Q: The target is the phosphocarrier protein NPr from Shewanella violacea: MTKLERQVTICNKLGLHARAATKLAILASEFDAEITIVQGEKKASAASVLGLLMLETGMGKTITLLGKGQDADAALDAICALVDAKFDEAS

The starting binder is a nanobody: EVQLVESGGGLVQPGGSLTLSCAASGFTFSDSSMAWYRQAPGKKRELVAYIFVALVTFYMKSVKGRFTISRDNAKNSVYLQMNSLRAEDTAVYYCAALTQDAIQPYWGQGTLVTVSS

Here is the predicted structure of the unmutated complex.
């Protein structure tokens, strides 16, 4: 099985906090894909709000997105777009 | 109350084009991400295209290069330009809104697109 991987840098001021993690988890759930978020030695499922918060990822940190499944490529594209859009936060 | 009203669906030949519109009310449109989904008979609903507040867009692979999502915050509207339509694009198309406080998307009632000779 080919592993899909992307890197993206957190660019919203508050980082991957509760609202941002919730938006990420909602978006990830729309795809038939298993997405894992990696930051340093920590990892979490994109579908787990608690897991995402435990990553403690802030502005300027680069995360790695690992995807597998039928929709993995689209899911990775969508999550990167959400991060690039600052999780729809003004800053 | 949140309302999303889709329009523009209809019957079109393969290779043809349609523009779908969605008029939104009952929430702060300019602070919400918007999306188009579709559901073909016997299939589960699938994401088609997504547009963020910052106008960043993304598309499912099956429509990339053929469909364009856009929004007009002054008119509280989101659009889907569909070009080079194929029979497999036949579906009910739904407008969806991801508001700042929502834990699930708000949905419109849908507009039917039929691509047939």
């Amino acid at each position: 099985m080919t592993k899909l991987e992307r890197q993206v840098t957190i660019c919203n001021k508050l980082g991957l906090h509760a609202r941002a993690a919730t938006k990420l988890a909602i978006l990830a759930s729309e795809f038939d894909a298993e997405i894992t978020i990696v930051q340093g030695e920590k990892k979490a499922s994109a579908a787990s709000v608690l897991g995402l918060l435990m990553l403690e990822t802030g502005m300027g940190k680069t995360i790695t997105l690992l995807g597998k499944g039928q929709d993995a490529d689209a899911a990775l594209d969508a999550i990167c777009a959400l991060v690039d859009a600052k999780f729809d936060e003004a800053s | 109350e949140v309302q999303l009203v889709e329009s523009g669906g209809g019957l079109v030949q393969p290779g043809g084009s349609l523009t779908l519109s969605c008029a939104a009310s009952g929430f702060t449109f300019s602070d919400s991400s918007m999306a188009w989904y579709r559901q073909a008979p016997g299939k589960k609903r699938e994401l088609v295209a997504y547009i963020f507040v910052a106008l960043v867009t993304f598309y499912m692979k099956s429509v990339k290069g053929r469909f364009t999502i856009s929004r007009d915050n002054a008119k509280n509207s989101v659009y889907l330009q569909m070009n080079s339509l194929r029979a497999e694009d036949t579906a009910v198309y739904y407008c969806a809104a991801l508001t700042q406080d929502a834990i699930q998307p708000y949905w419109g009632q849908g507009t039917l697109v039929t691509v047939s000779s």

How does it sit on NPr?

A: Every structure and outcome here is a prediction, with no binding measurements behind it. Numbering is sequential along each chain, rather than by an antibody scheme.

The nanobody covers a mostly helical surface. In its CDR2, Y50 rests on target L27, F52 on target A81, L82, A85 and D88, V56 on target A85, and F58 on target A78. Framework Y37, L47 and M60 together cover target E30, F31 and A74. Target D88, in a loop, forms hydrogen bonds with binder S33, the V53 backbone and Q100, which also bonds to target K23.

Q: What does the binder swap V56I do, where valine rests on target A85?

A: It is predicted to be tolerated, with no real gain, so the baseline stays. The extra carbon reaches target D84 as well as A85.

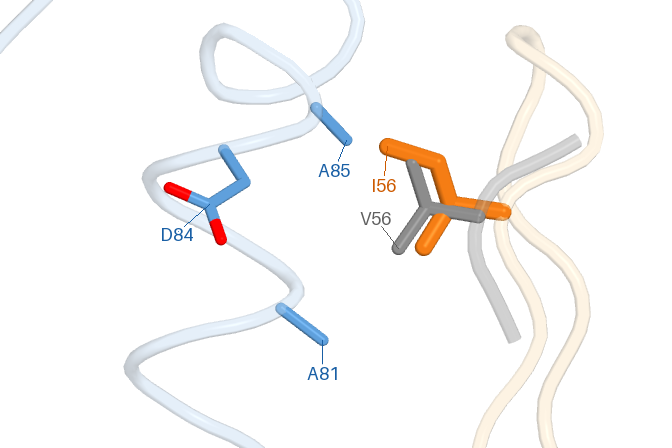
Binder V56I with target A81, D84 and A85, showing the old side chain in gray, the new in orange and target residues in blue. Throughout, dashed lines are the polar contacts of just the one model drawn; the text counts only contacts that most of the models share.

Q: And I103T in CDR3, where isoleucine only grazes target I26?

A: This variant ranks slightly better and becomes the baseline. Threonine grazes I26 too, so the contacts offer no explanation. A smaller, more polar residue may suit a position with so little to bury against the target.

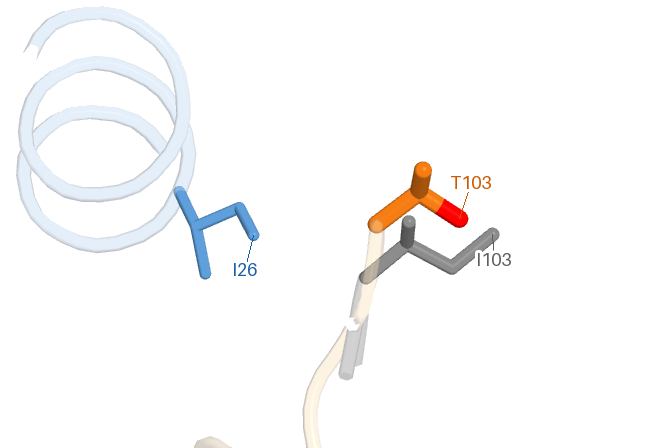
Binder I103T beside target I26.

Q: With T103 in place, binder V56 just brushes target A85. How does V56I fare here?

A: It is predicted to boost binding and is kept. Isoleucine again lies against target D84 and A85. It may help here because valine's contact is looser in this baseline, leaving more to gain.

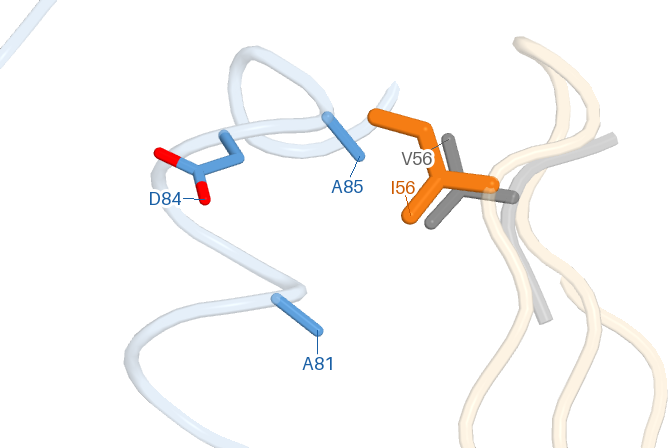
Binder V56I near target A81, D84 and A85.

Q: What about F52W with L98W? Binder F52 sits on target A81, L82 and A85, and L98, in CDR3, on target K23 and I26.

A: The pair ranks worse and is dropped. The nanobody can no longer be placed reliably, so there are no new contacts to read. Tryptophan may be too bulky at either packed site, but the two effects cannot be separated.

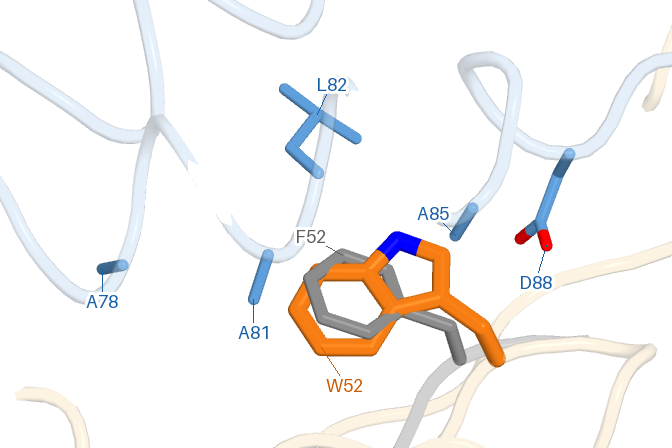
Binder F52W with target A78, A81, L82, A85 and D88.

Q: Binder P105, in CDR3, leans on target I26. What happens with P105Y?

A: The ranking hardly moves, and proline stays. Tyrosine touches target I26 and E30, and binder A102 settles against target T22 and K23, while binder F58 loses target A74. The gains and the loss may offset each other.

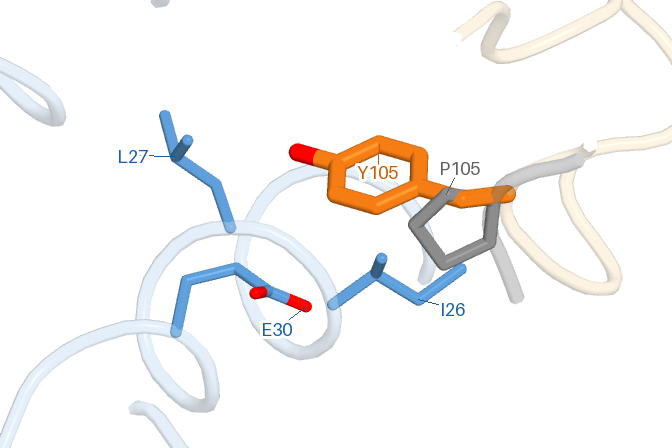
Binder P105Y beside target I26, L27 and E30.

Q: And F58Y, where the phenylalanine lies across target A74, D77 and A78?

A: This is a better predicted binder and the new baseline. Tyrosine keeps D77 and A78, although both it and binder M60 lose target A74. The contacts do not account for the gain, but a ring with a hydroxyl may be a better neighbor for acidic D77 and the surrounding water.

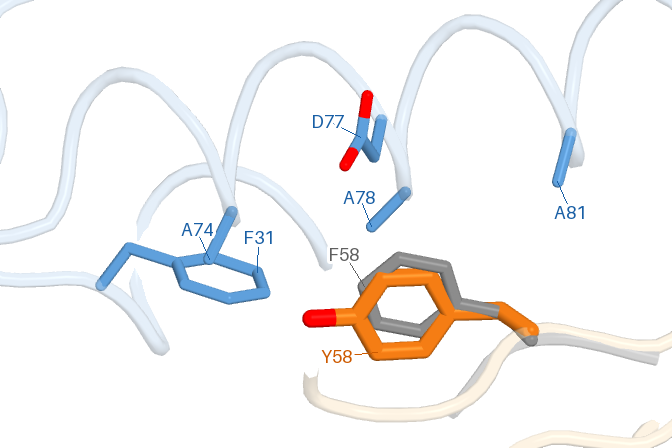
Binder F58Y with target F31, A74, D77, A78 and A81.

Q: Binder T103 has only a glancing contact with target I26. What does the reversal T103I do?

A: It is predicted to diminish binding, so threonine remains. Isoleucine merely skims target T22 and I26. Both directions of this swap favor threonine, consistent with a hydrophobic side chain finding little to pack against here.

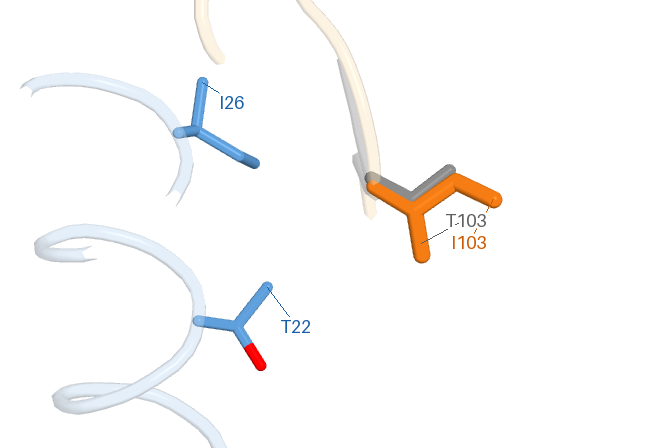
Binder T103I near target T22 and I26.

Q: How about S33N with A102V? Binder S33, in CDR1, hydrogen-bonds to target D88, and A102 lightly touches target T22 and I26.

A: Together they are predicted to be very damaging, and neither is kept. No dependable pose emerges. The longer asparagine could spoil the bond to D88, or valine could crowd the target helix; this variant cannot say which.

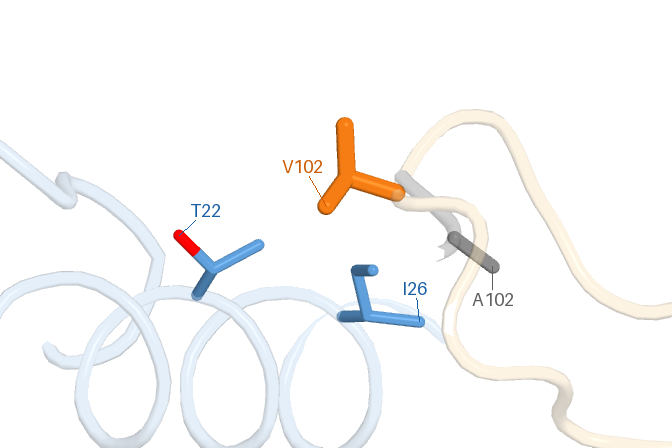
Binder A102V beside target T22 and I26.

Q: And S33K with Q100W? The serine bonds to target D88, and the CDR3 glutamine to target K23 and the D88 backbone.

A: The variant ranks far worse and is discarded. Its position on NPr is uncertain. Both swaps put larger side chains in place of partners of D88, so a disrupted polar network is plausible, though neither can be blamed individually.

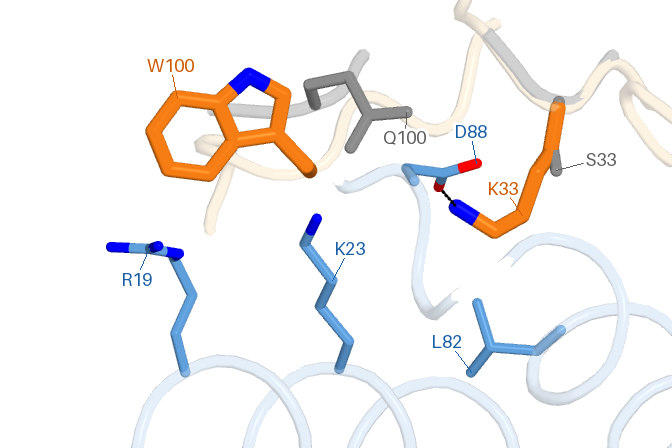
Binder Q100W and S33K with target R19, K23, L82 and D88, the old binder overlaid on the new pose.

Q: What does S33R do alone, replacing the serine that bonds to target D88?

A: It gives a far poorer predicted binder, so the baseline holds. Again there is no trustworthy pose. Arginine could in principle form a salt bridge with aspartate, but this site probably has room only for a short side chain. That reading also fits the asparagine and lysine variants.

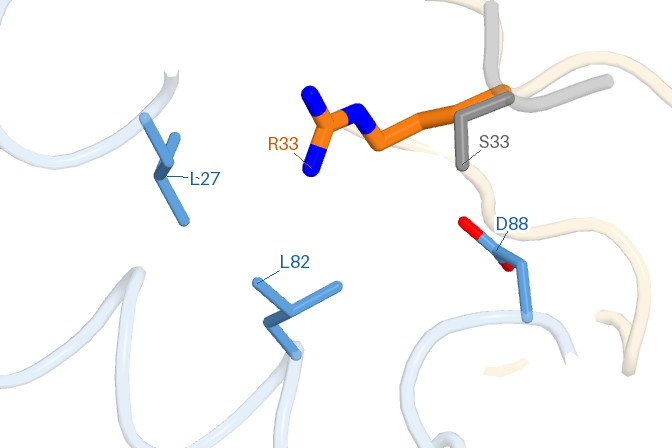
Binder S33R near target L27, L82 and D88.

Q: Binder I56 rests against target D84 and A85. What about I56W?

A: It is predicted to diminish binding sharply, and isoleucine stays. The complex has no reliable arrangement. A broad, rigid indole ring may not fit this close to the helix without pushing CDR2 away.

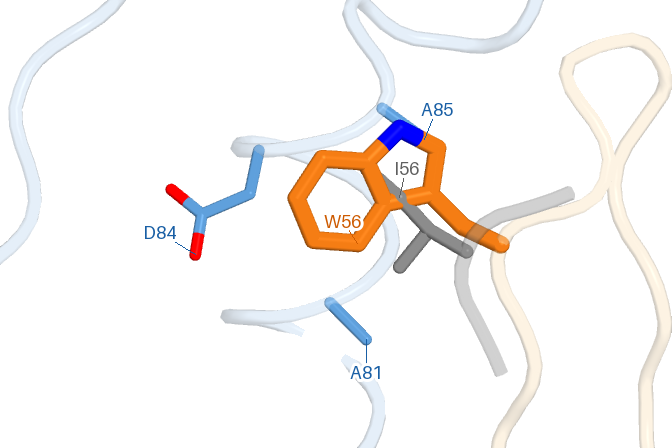
Binder I56W with target A81, D84 and A85.

Q: And I56V with A102S? The isoleucine contacts target D84 and A85, while the alanine brushes target T22 and I26.

A: This pair ranks far worse and is set aside, with no convincing placement on the target. Valine may give up the D84 contact, and serine may bring a hydroxyl that lacks a partner. Yet earlier designs hold a pose with valine, so lost packing alone does not readily explain so large a drop.

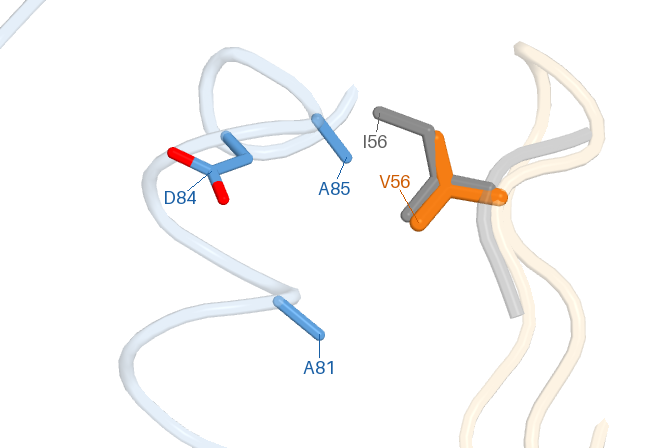
Binder I56V beside target A81, D84 and A85.

Q: What comes of A54S with P105F? Binder A54, in CDR2, has no consistent target contact, and P105 lies on target I26.

A: The combination is predicted to be highly advantageous, and both swaps join the baseline. Binder S54 just reaches target A85, F105 spreads over target I26, L27 and E30, and framework W107 now meets E30 too.

Covering that largely hydrophobic patch with a phenyl ring is a plausible reason. Tyrosine, which brings no gain in an earlier baseline, carries a polar hydroxyl and does not pack against L27. Still, neither swap is seen alone, so the credit belongs to the pair.

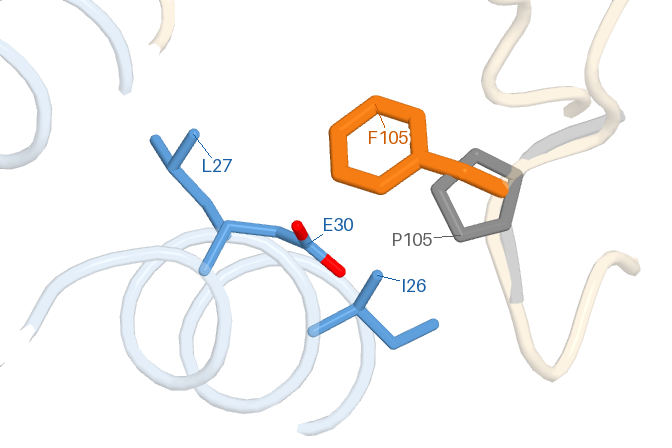
Binder P105F with target I26, L27 and E30.

Q: How do Q100R and Q104Y fare together in CDR3? Binder Q100 bonds to target K23 and the D88 backbone, and Q104 grazes target I26.

A: They rank about level with the baseline and are not adopted. Arginine gives up those hydrogen bonds and lies against target R19, bringing two positive charges close. Tyrosine still only grazes I26, and binder I56 loses target D84. The contacts do not make clear why this costs so little, though the new packing may compensate.

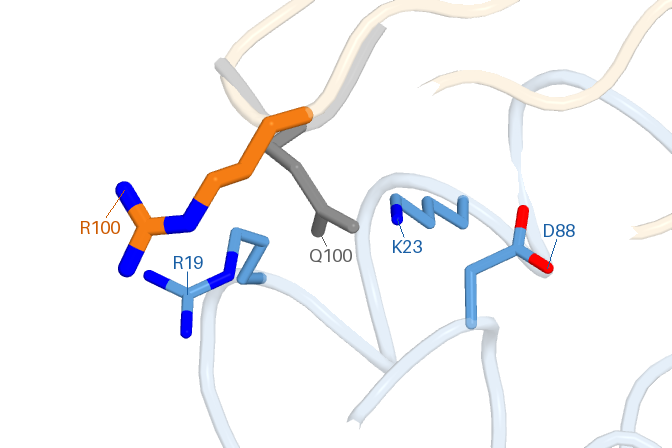
Binder Q100R near target R19, K23 and D88.

Q: Which design is best overall?

A: It carries A54S, V56I, F58Y, I103T and P105F: EVQLVESGGGLVQPGGSLTLSCAASGFTFSDSSMAWYRQAPGKKRELVAYIFVSLITYYMKSVKGRFTISRDNAKNSVYLQMNSLRAEDTAVYYCAALTQDATQFYWGQGTLVTVSS

It ranks far better than the start, and its interface is predicted with confidence. That interface includes framework salt bridges from binder R45 to target E30 and from binder K61 to target D73.

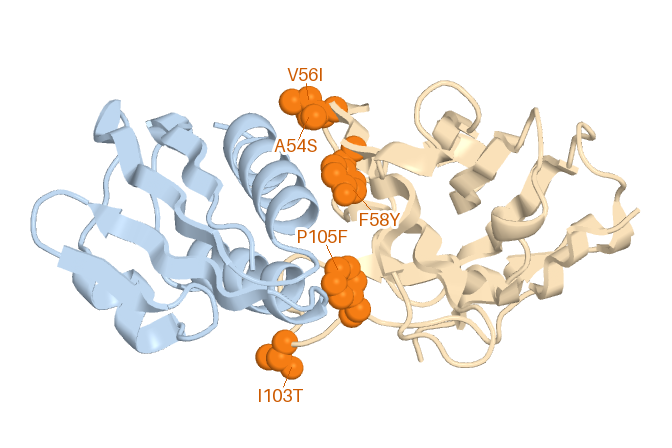
The whole final complex, with the target in pale blue, the binder in pale orange and side chains that differ from the start as orange spheres.

Q: What does this target want from a binder?

A: The predictions favor hydrogen bonds around target D88, supplied by a small serine at binder position 33, the V53 backbone and Q100, although the glutamine appears replaceable.

Along the target helix from D77 to A85, they favor binder F52, a medium-sized branched isoleucine at 56 and tyrosine at 58. Across target K23, I26, L27 and E30, they favor hydrophobic and aromatic cover from binder Y50, L98 and F105, with the benefit of F105 seen only alongside S54. Framework Y37, R45, L47 and W107 complete the surface around target E30 and F31. At the rim, binder position 103 is better served by threonine than isoleucine.

The predictions argue against long side chains at binder position 33, even with a complementary charge, and against tryptophan at 56. They also disfavor tryptophans at 52 and 98 together, and suggest caution at A102, where both swaps occur only in much poorer double variants.